Editing a nanobody against a DUF2344 domain-containing protein

A surface made of helix, strand and loop presents a mixed chemical problem. This site, on a DUF2344 domain-containing protein from unclassified Candidatus Omnitrophota, combined nonpolar side chains with acidic groups, lysines and exposed backbone. A binder had to cover the nonpolar parts while giving partners to any polar groups it shielded from water. All structures and binding effects described here were computed, and none was measured.

Target sequence: MNDIKFPLKVRFYKGNDMRYFSALDLVRVFERALRRTSLPLYFTKGFSPRVKMSFSRALKLGVEGEIEVTFYFTREISADELKGKLSSQLPDGLIMAD

Starting nanobody (VHH): QVQLVESGGGLVQAGGSLRLSCAASRRISQFFFMAWFRQAPGKEREFVAKIRSINDSTTYGDSVKGRFTISRDKGKNTVYLQMDSLKPEDTAVYYCAASDSIKGGYTPEDYKYWGQGTQVTVSS

Predicted complex (target, then binder):
């Protein structure tokens, strides 16, 4: 029960300066943005817990394009609720898809 | 809730210039497209210009290309339409529009959010 995680797969479009961000850079961008929300984030276990997320495939550096990310929460979260709370926390060049 | 508020309209002589502004209540970088449309009495809304947030590329309707320039200022959270070499046929209510969709296009149906419009009148 206490270790149940709820995945939510969502798409983003990256462009402008975000084109040059590595996967690790994007993880840090998303983690910082998610922590600014009140959403119930699922954290990895261990000595230094991190916000759990995963990318569906390798990112292409230097080009604009779509990325697909799975976020994990401690309760079920709809895409609409996520968009409503996360979009205002994203930097220029990173836009959540419908 | 998204609010778009146009300003800068008015009466101007043919050959003159006006600059329209569209202030947004949400960060303009959150939209895929922002656009200007116009509507003359008895006509449908006509595409004027759009700007794509993800790369700042711009597109113009054929009748205004070379005379109008769309731009944005993220610091002021405002989109502009610089209108030069104005003609009487540019007379219309000008509307600011925004879209959450990557398929922002040339028709009003592509845009989810609209301002109330500002009148531009070009006298001969």
């Amino acid at each position: 029960m206490n270790d149940i995680k709820f995945p939510l797969k969502v798409r983003f479009y990256k462009g402008n300066d975000m084109r040059y961000f590595s996967a690790l850079d994007l993880v840090r961008v998303f983690e910082r943005a998610l922590r600014r929300t009140s959403l119930p984030l699922y954290f990895t276990k261990g000595f230094s817990p991190r916000v759990k997320m995963s990318f569906s495939r390798a990112l292409k550096l230097g080009v604009e394009g779509e990325i697909e990310v799975t976020f994990y929460f401690t309760r079920e979260i709809s895409a609409d609720e996520l968009k409503g709370k996360l979009s205002s926390q994203l930097p220029d060049g990173l836009i959540m898809a419908d | 809730q998204v609010q778009l508020v146009e300003s800068g309209g008015g009466l101007v002589q043919a050959g003159g210039s006006l600059r329209l502004s569209c202030a947004a209540s949400r960060r303009i970088s959150q939209f895929f497209f922002m656009a200007w449309f116009r509507q003359a009495p008895g006509k449908e809304r006509e595409f004027v210009a759009k700007i794509r947030s993800i790369n700042d590329s711009t597109t113009y309707g054929d009748s205004v290309k070379g005379r109008f320039t769309i731009s944005r200022d993220k610091g002021k959270n405002t989109v502009y339409l610089q209108m030069d070499s104005l003609k009487p046929e540019d007379t219309a209510v000008y509307y600011c529009a925004a879209s959450d969709s990557i398929k922002g296009g040339y028709t009003p149906e592509d845009y989810k959010y609209w301002g109330q419009g500002t009148q531009v009148t070009v006298s001969s």

Residues are numbered sequentially along each chain, not by an antibody scheme. In the starting model, the binder's CDR1 loop lay along target residues Ser87 to Ile95, CDR2 met Tyr13 to Asn16 and Glu64, and CDR3 touched Tyr13. The binder's framework residues Arg72 and Lys74 formed salt bridges with target Asp92. Each trial was made from the running best, initially this design, and its edits were carried forward only if it scored above that design.

Trial 1. F31Y+I54A+D100Q greatly reduced predicted binding. The variant had no reliable pose. Binder Ile54, in CDR2, had packed against target Tyr13, Lys14, Gly15, Gly93 and Ile95, whereas Phe31 in CDR1 and Asp100 in CDR3 had only grazed the target. Alanine's lone methyl group could cover little of that patch, making it a plausible culprit, although the edits were not separated.

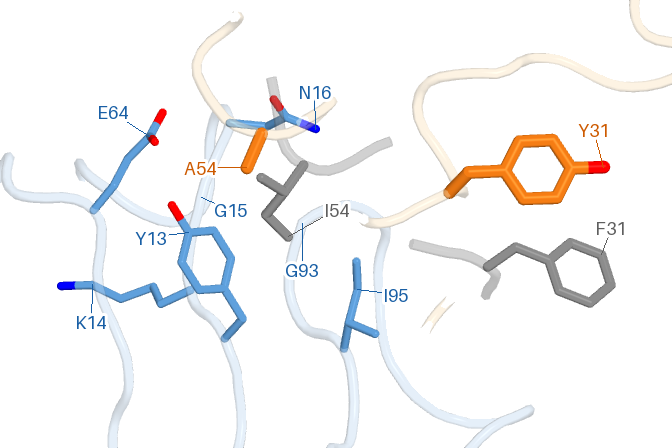
I54A and F31Y are shown near target Tyr13, Gly15 and Ile95, with old side chains gray, new ones orange and target residues blue. These views use one predicted model apiece and draw its polar contacts as dashes; the text counts only contacts that most of the models share.

Trial 2. With S53L+I102F, the modelled interface deteriorated. Binder Ser53, in CDR2, had hydrogen-bonded through its backbone to target Asn16, and Ile102, in CDR3, had rested on target Tyr13. Both replacements were bulkier and might have crowded these contacts, but the placement of the variant was too uncertain to tell.

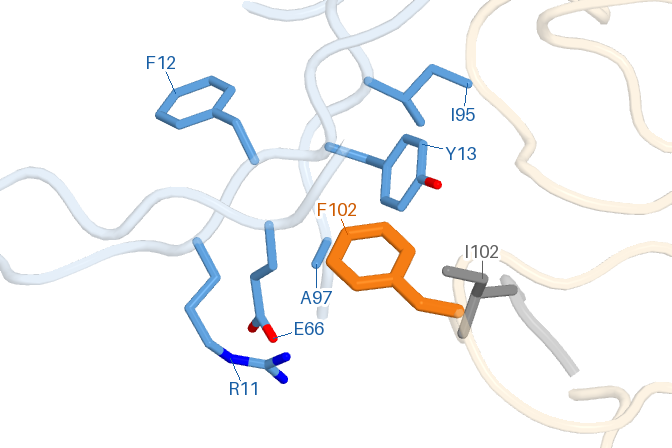
I102F is shown with target Arg11, Tyr13, Glu66 and Ile95.

Trial 3. F32Y+D100R+I102L scored below the running best. Binder Phe32, in CDR1, had lain against target Tyr13 and Ile95, where an added hydroxyl might have lacked a partner. The other edits put a positive charge near target Lys83 and reshaped a contact with Tyr13. No dependable pose emerged to distinguish these possibilities.

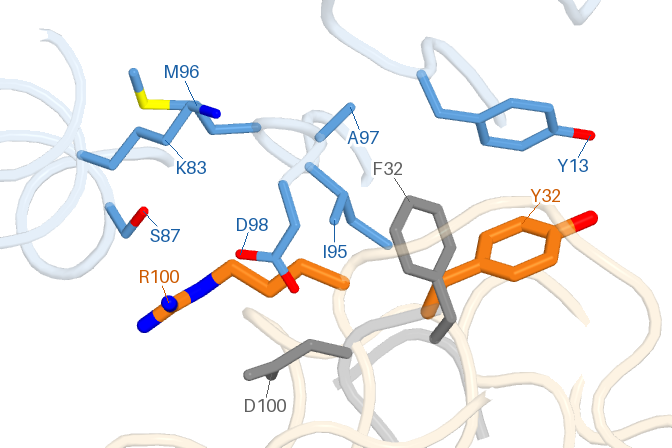
D100R and F32Y are shown with target Tyr13, Lys83, Ile95 and Asp98.

Trial 4. S29D improved predicted binding and entered the running best. Binder Ser29, in CDR1, had packed against target Asp92, and the new aspartate did the same despite their like charges. Elsewhere, binder Asp100 settled against target Lys83, Ile102 reached target Glu66, and a backbone hydrogen bond to target Asn16 passed from binder Ser53 to Asn55. Binder Gln30 lost its hydrogen bond to target Ser87, and Ile54 its contact with target Lys14. A small repositioning may have helped, since the local charges did not explain the gain.

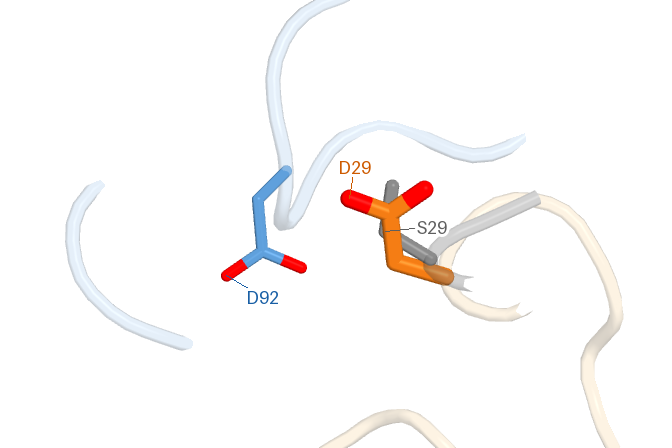
S29D is shown beside target Asp92.

Trial 5. N55L was predicted to be harmful. In CDR2, leucine preserved the backbone hydrogen bond that binder Asn55 had made to target Asn16, but binder Ile102 lost contact with target Glu66. A nonpolar side chain may have been poorly suited to the polar surroundings of target Asn16 and Glu64.

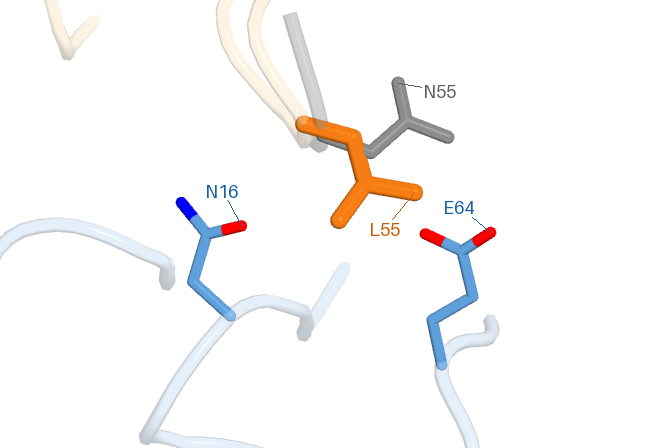
N55L is shown with target Asn16 and Glu64.

Trial 6. F32Y+D100V was expected to reduce affinity sharply. Valine could not keep binder Asp100's salt bridge with target Lys83, although it also removed a negative charge near target Asp98. Tyrosine again added a hydroxyl to the ring that packed on target Tyr13. The model could not place the variant with confidence, and either edit might have been responsible.

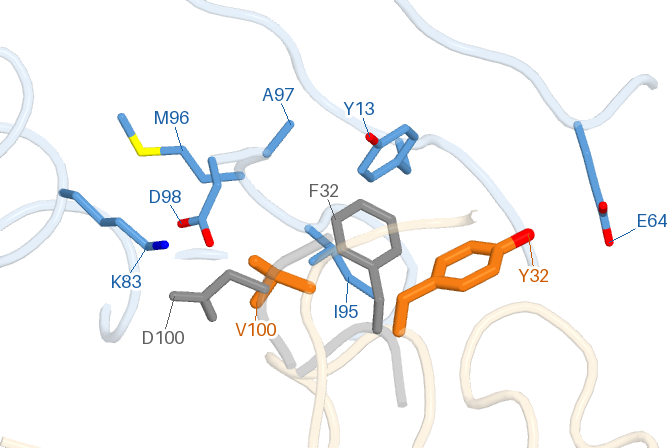
D100V and F32Y are shown with target Tyr13, Lys83, Ile95 and Asp98.

Trial 7. D29R+D100K scored far below the running best. On charge alone, arginine might have paired with target Asp92, and lysine with target Asp98, yet no credible pose was found. Possibly the longer side chains did not fit, or the new lysine was repelled by target Lys83, the former partner of binder Asp100.

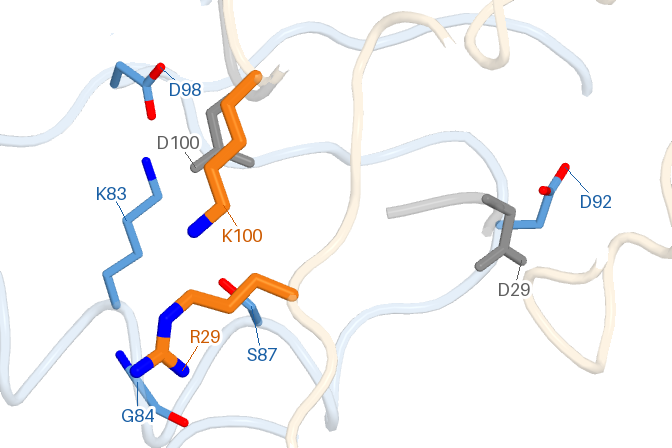
D100K and D29R are shown with target Lys83, Asp92 and Asp98.

Trial 8. Predicted binding was reduced by S53N. Like serine, asparagine at this CDR2 position only brushed target Asn16 and Ile95. Binder Gln30 regained its hydrogen bond to target Ser87, and Ile54 regained contacts with target Lys14 and Asn16, while the links from binder Asn55 to Asn16 and from Ile102 to target Glu66 disappeared. This exchange offered no clear explanation for the decline.

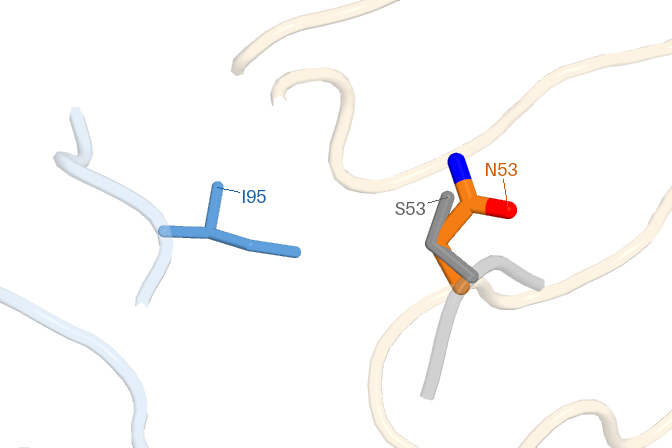
S53N is shown near target Ile95.

Trial 9. Q30R+I54S+D100E caused the modelled interface to deteriorate severely. No trustworthy pose remained. Binder Gln30 had packed on Ser87 in a target helix, and both it and Asp100 became longer. Serine at binder position 54 offered a small, polar group to the patch around target Tyr13 and Ile95, a likely mismatch, though not one tested alone.

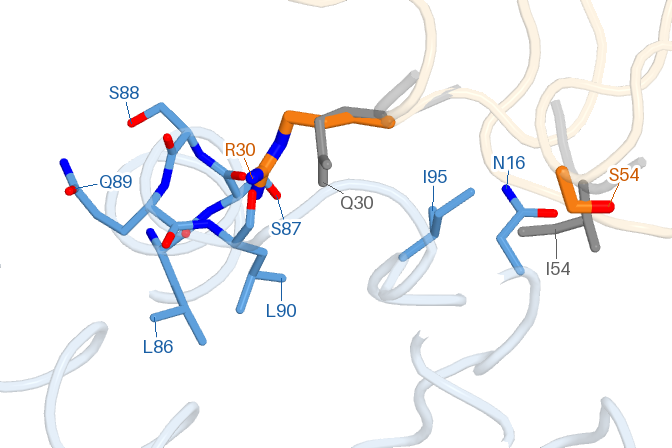
I54S and Q30R are shown with target Asn16, Ser87 and Ile95, the variant being laid onto the earlier design's pose.

Trial 10. Q30L+F32Y+I54L lowered predicted binding substantially. The edits removed a binder amide beside target Ser87, added a hydroxyl near target Tyr13, and moved the branch point of the side chain against target Gly15 and Ile95. Without a settled pose, their effects could not be separated. F32Y had now appeared in three losing variants, always in company.

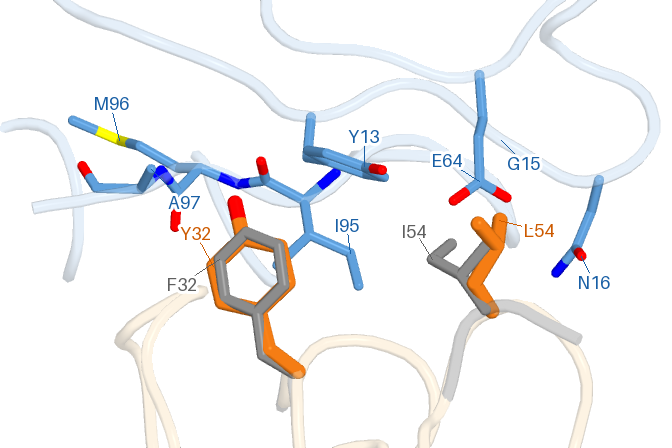
I54L and F32Y are shown with target Tyr13, Gly15 and Ile95, overlaid on the earlier design's pose.

Trial 11. I54V alone scored below the running best. Binder Val54 still packed against target Tyr13, Gly15 and Ile95, but no longer against Gly93 or Asn16. Its backbone hydrogen-bonded to Asn16, while that of binder Asn55 ceased to. Being one carbon shorter, valine apparently left the patch underfilled.

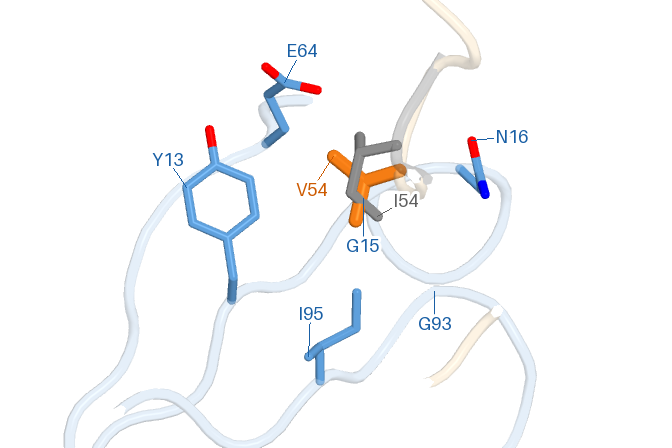
I54V is shown with target Tyr13, Gly15, Gly93 and Ile95.

Trial 12. R27Q was predicted to be very harmful. Binder Arg27, in CDR1, had hydrogen-bonded to the backbone of target Ser88 and Leu90, where a helix gave way to a loop. Carbonyl oxygens at the end of a helix make good partners for a positive guanidinium group. Shorter, neutral glutamine presumably could not substitute, and the variant had no well-defined pose.

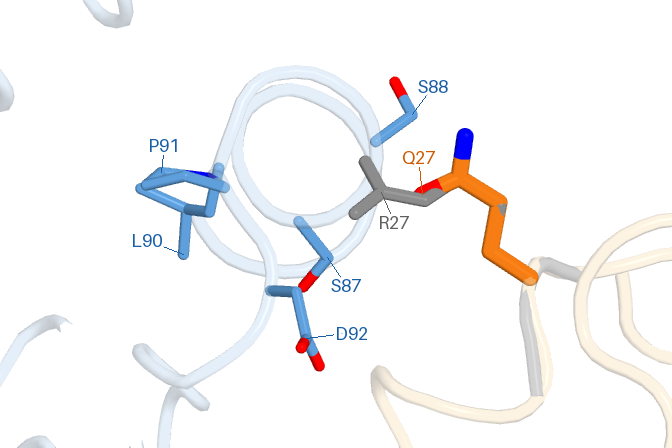
R27Q is shown with target Ser88, Leu90 and Asp92, superimposed on the earlier design's pose.

Trial 13. I54L+D100S+I102P was expected to enhance affinity, and all three edits were carried forward. Binder Leu54 kept the contacts with target Tyr13, Gly15, Gly93 and Ile95, added Lys14, and formed a backbone-to-backbone hydrogen bond with Asn16. Binder Ser100 gave up the salt bridge to target Lys83 but removed the like charge beside target Asp98. Binder Pro102 stayed on Tyr13, left target Glu66 and may have stiffened CDR3. Binder Ser53 again replaced Asn55 in bonding to Asn16, and Arg52 lost a hydrogen bond to Tyr13. No edit could be credited alone, but leucine, also present in trial 10, was evidently acceptable in this setting.

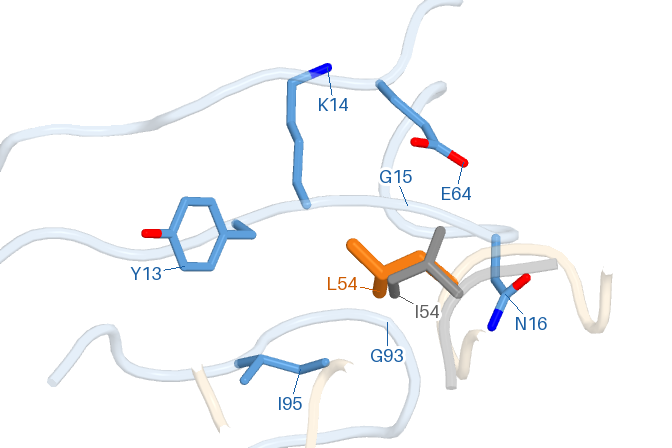
I54L is shown with target Tyr13, Lys14, Gly15, Asn16 and Ile95.

Trial 14. L54V+S100E produced a large fall in predicted binding. Binder Val54 retained the backbone bond to target Asn16 but packed only on Gly15. Binder Glu100 restored the salt bridge to target Lys83, together with the like charge near Asp98. The lost packing echoed trial 11, although the acid might also have contributed.

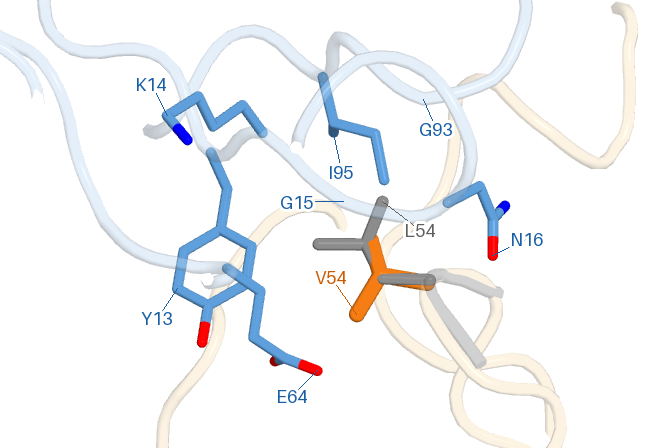
L54V is shown with target Tyr13, Gly15, Asn16 and Ile95.

Trial 15. With F33T+Y106D, the modelled interface improved, and the variant became the running best. Neither binder position, 33 in CDR1 or 106 in CDR3, touched the target consistently before or after. However, binder Phe32 now reached target Ala97, and Leu54 reached target Glu64. Replacing the two aromatic rings may have let the loops settle differently, an indirect effect that could not be assigned to either edit.

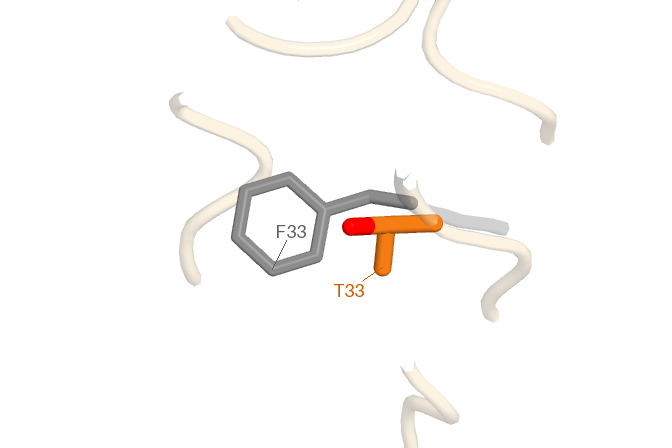
F33T is shown, with no target residue close enough to be drawn.

Trial 16. L54F scored far below the running best. Binder Phe54 packed against the same target residues as leucine, but lost the backbone hydrogen bond to Asn16. Binder Asp29 also lost its packing on target Asp92, and Phe32 on target Ala97. The large, rigid ring probably kept the binder from seating closely.

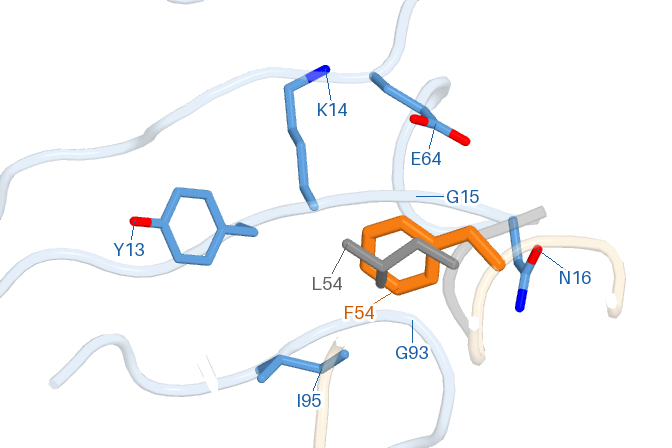
L54F is shown with target Tyr13, Gly15, Asn16, Glu64 and Ile95.

Trial 17. Predicted binding was greatly reduced by R27L. Binder Leu27 merely grazed target Ser88, and its hydrocarbon side chain could not replace arginine's hydrogen bonds to the backbone of Ser88 and Leu90. With trial 12, this suggested that the position needed a long, positively charged hydrogen-bond donor.

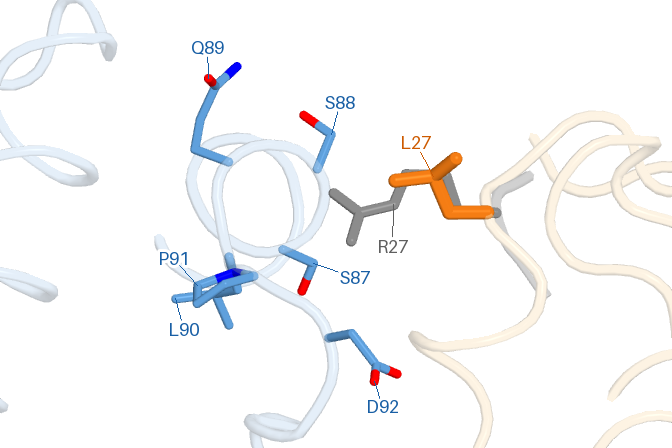
R27L is shown with target Ser87, Ser88 and Leu90.

Trial 18. R27W+L54S was expected to reduce affinity greatly. Tryptophan removed the binder's guanidinium from the end of the target helix, and serine withdrew most of the nonpolar surface facing target Tyr13 and Ile95. Both positions had been sensitive to single edits, so both changes may have contributed. The model yielded no convincing pose.

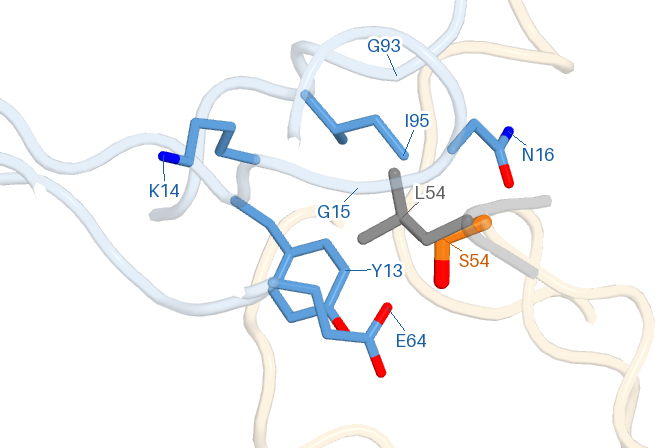
L54S is shown with target Tyr13, Gly15, Gly93 and Ile95.

Trial 19. R52K was predicted to be harmful. Binder Arg52, in CDR2, had formed a salt bridge with target Glu64, whereas lysine made no lasting target contact. Binder Asn55 now packed against and hydrogen-bonded to Glu64, and Leu54 lost contact with it. Charge alone seemed insufficient, perhaps because arginine's reach and broad guanidinium group were needed to engage the carboxylate.

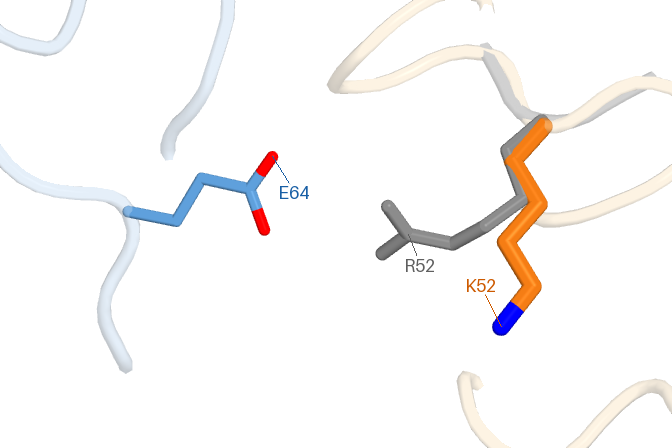
R52K is shown with target Glu64.

The best design overall was that of trial 15, carrying S29D+F33T+I54L+D100S+I102P+Y106D. It scored far above the starting nanobody, and its interface was predicted with confidence.

Final sequence: QVQLVESGGGLVQAGGSLRLSCAASRRIDQFFTMAWFRQAPGKEREFVAKIRSLNDSTTYGDSVKGRFTISRDKGKNTVYLQMDSLKPEDTAVYYCAASSSPKGGDTPEDYKYWGQGTQVTVSS

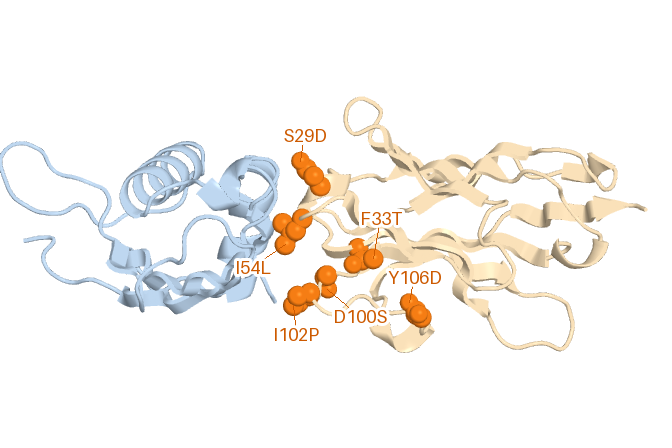
The whole final complex is shown with the target pale blue, the binder pale orange and the side chains that differ from the start as orange spheres.

The predictions favored a medium-sized aliphatic side chain at binder position 54, covering the target patch around Tyr13, Gly15, Gly93 and Ile95, with backbone hydrogen bonding from CDR2 to target Asn16. Leucine or isoleucine suited this place, whereas valine appeared too small and phenylalanine too large. They also favored arginine at binder position 27, for the backbone of target Ser88 and Leu90, and at position 52, for target Glu64.

Around these anchors, the best model placed binder Phe32 on target Tyr13, Ile95 and Ala97, Pro102 on Tyr13, and Gln30 on target Ser87. Binder Ser100 hydrogen-bonded to target Asp98, and Lys74 paired with target Asp92. Aspartate was preferred to serine at binder position 29 despite lying beside Asp92, while a salt bridge to target Lys83 was dispensable. The predictions argued against replacing either anchoring arginine, shrinking or enlarging residue 54, enlarging Ser53 or putting leucine in place of Asn55, and, less certainly, against adding a hydroxyl to Phe32.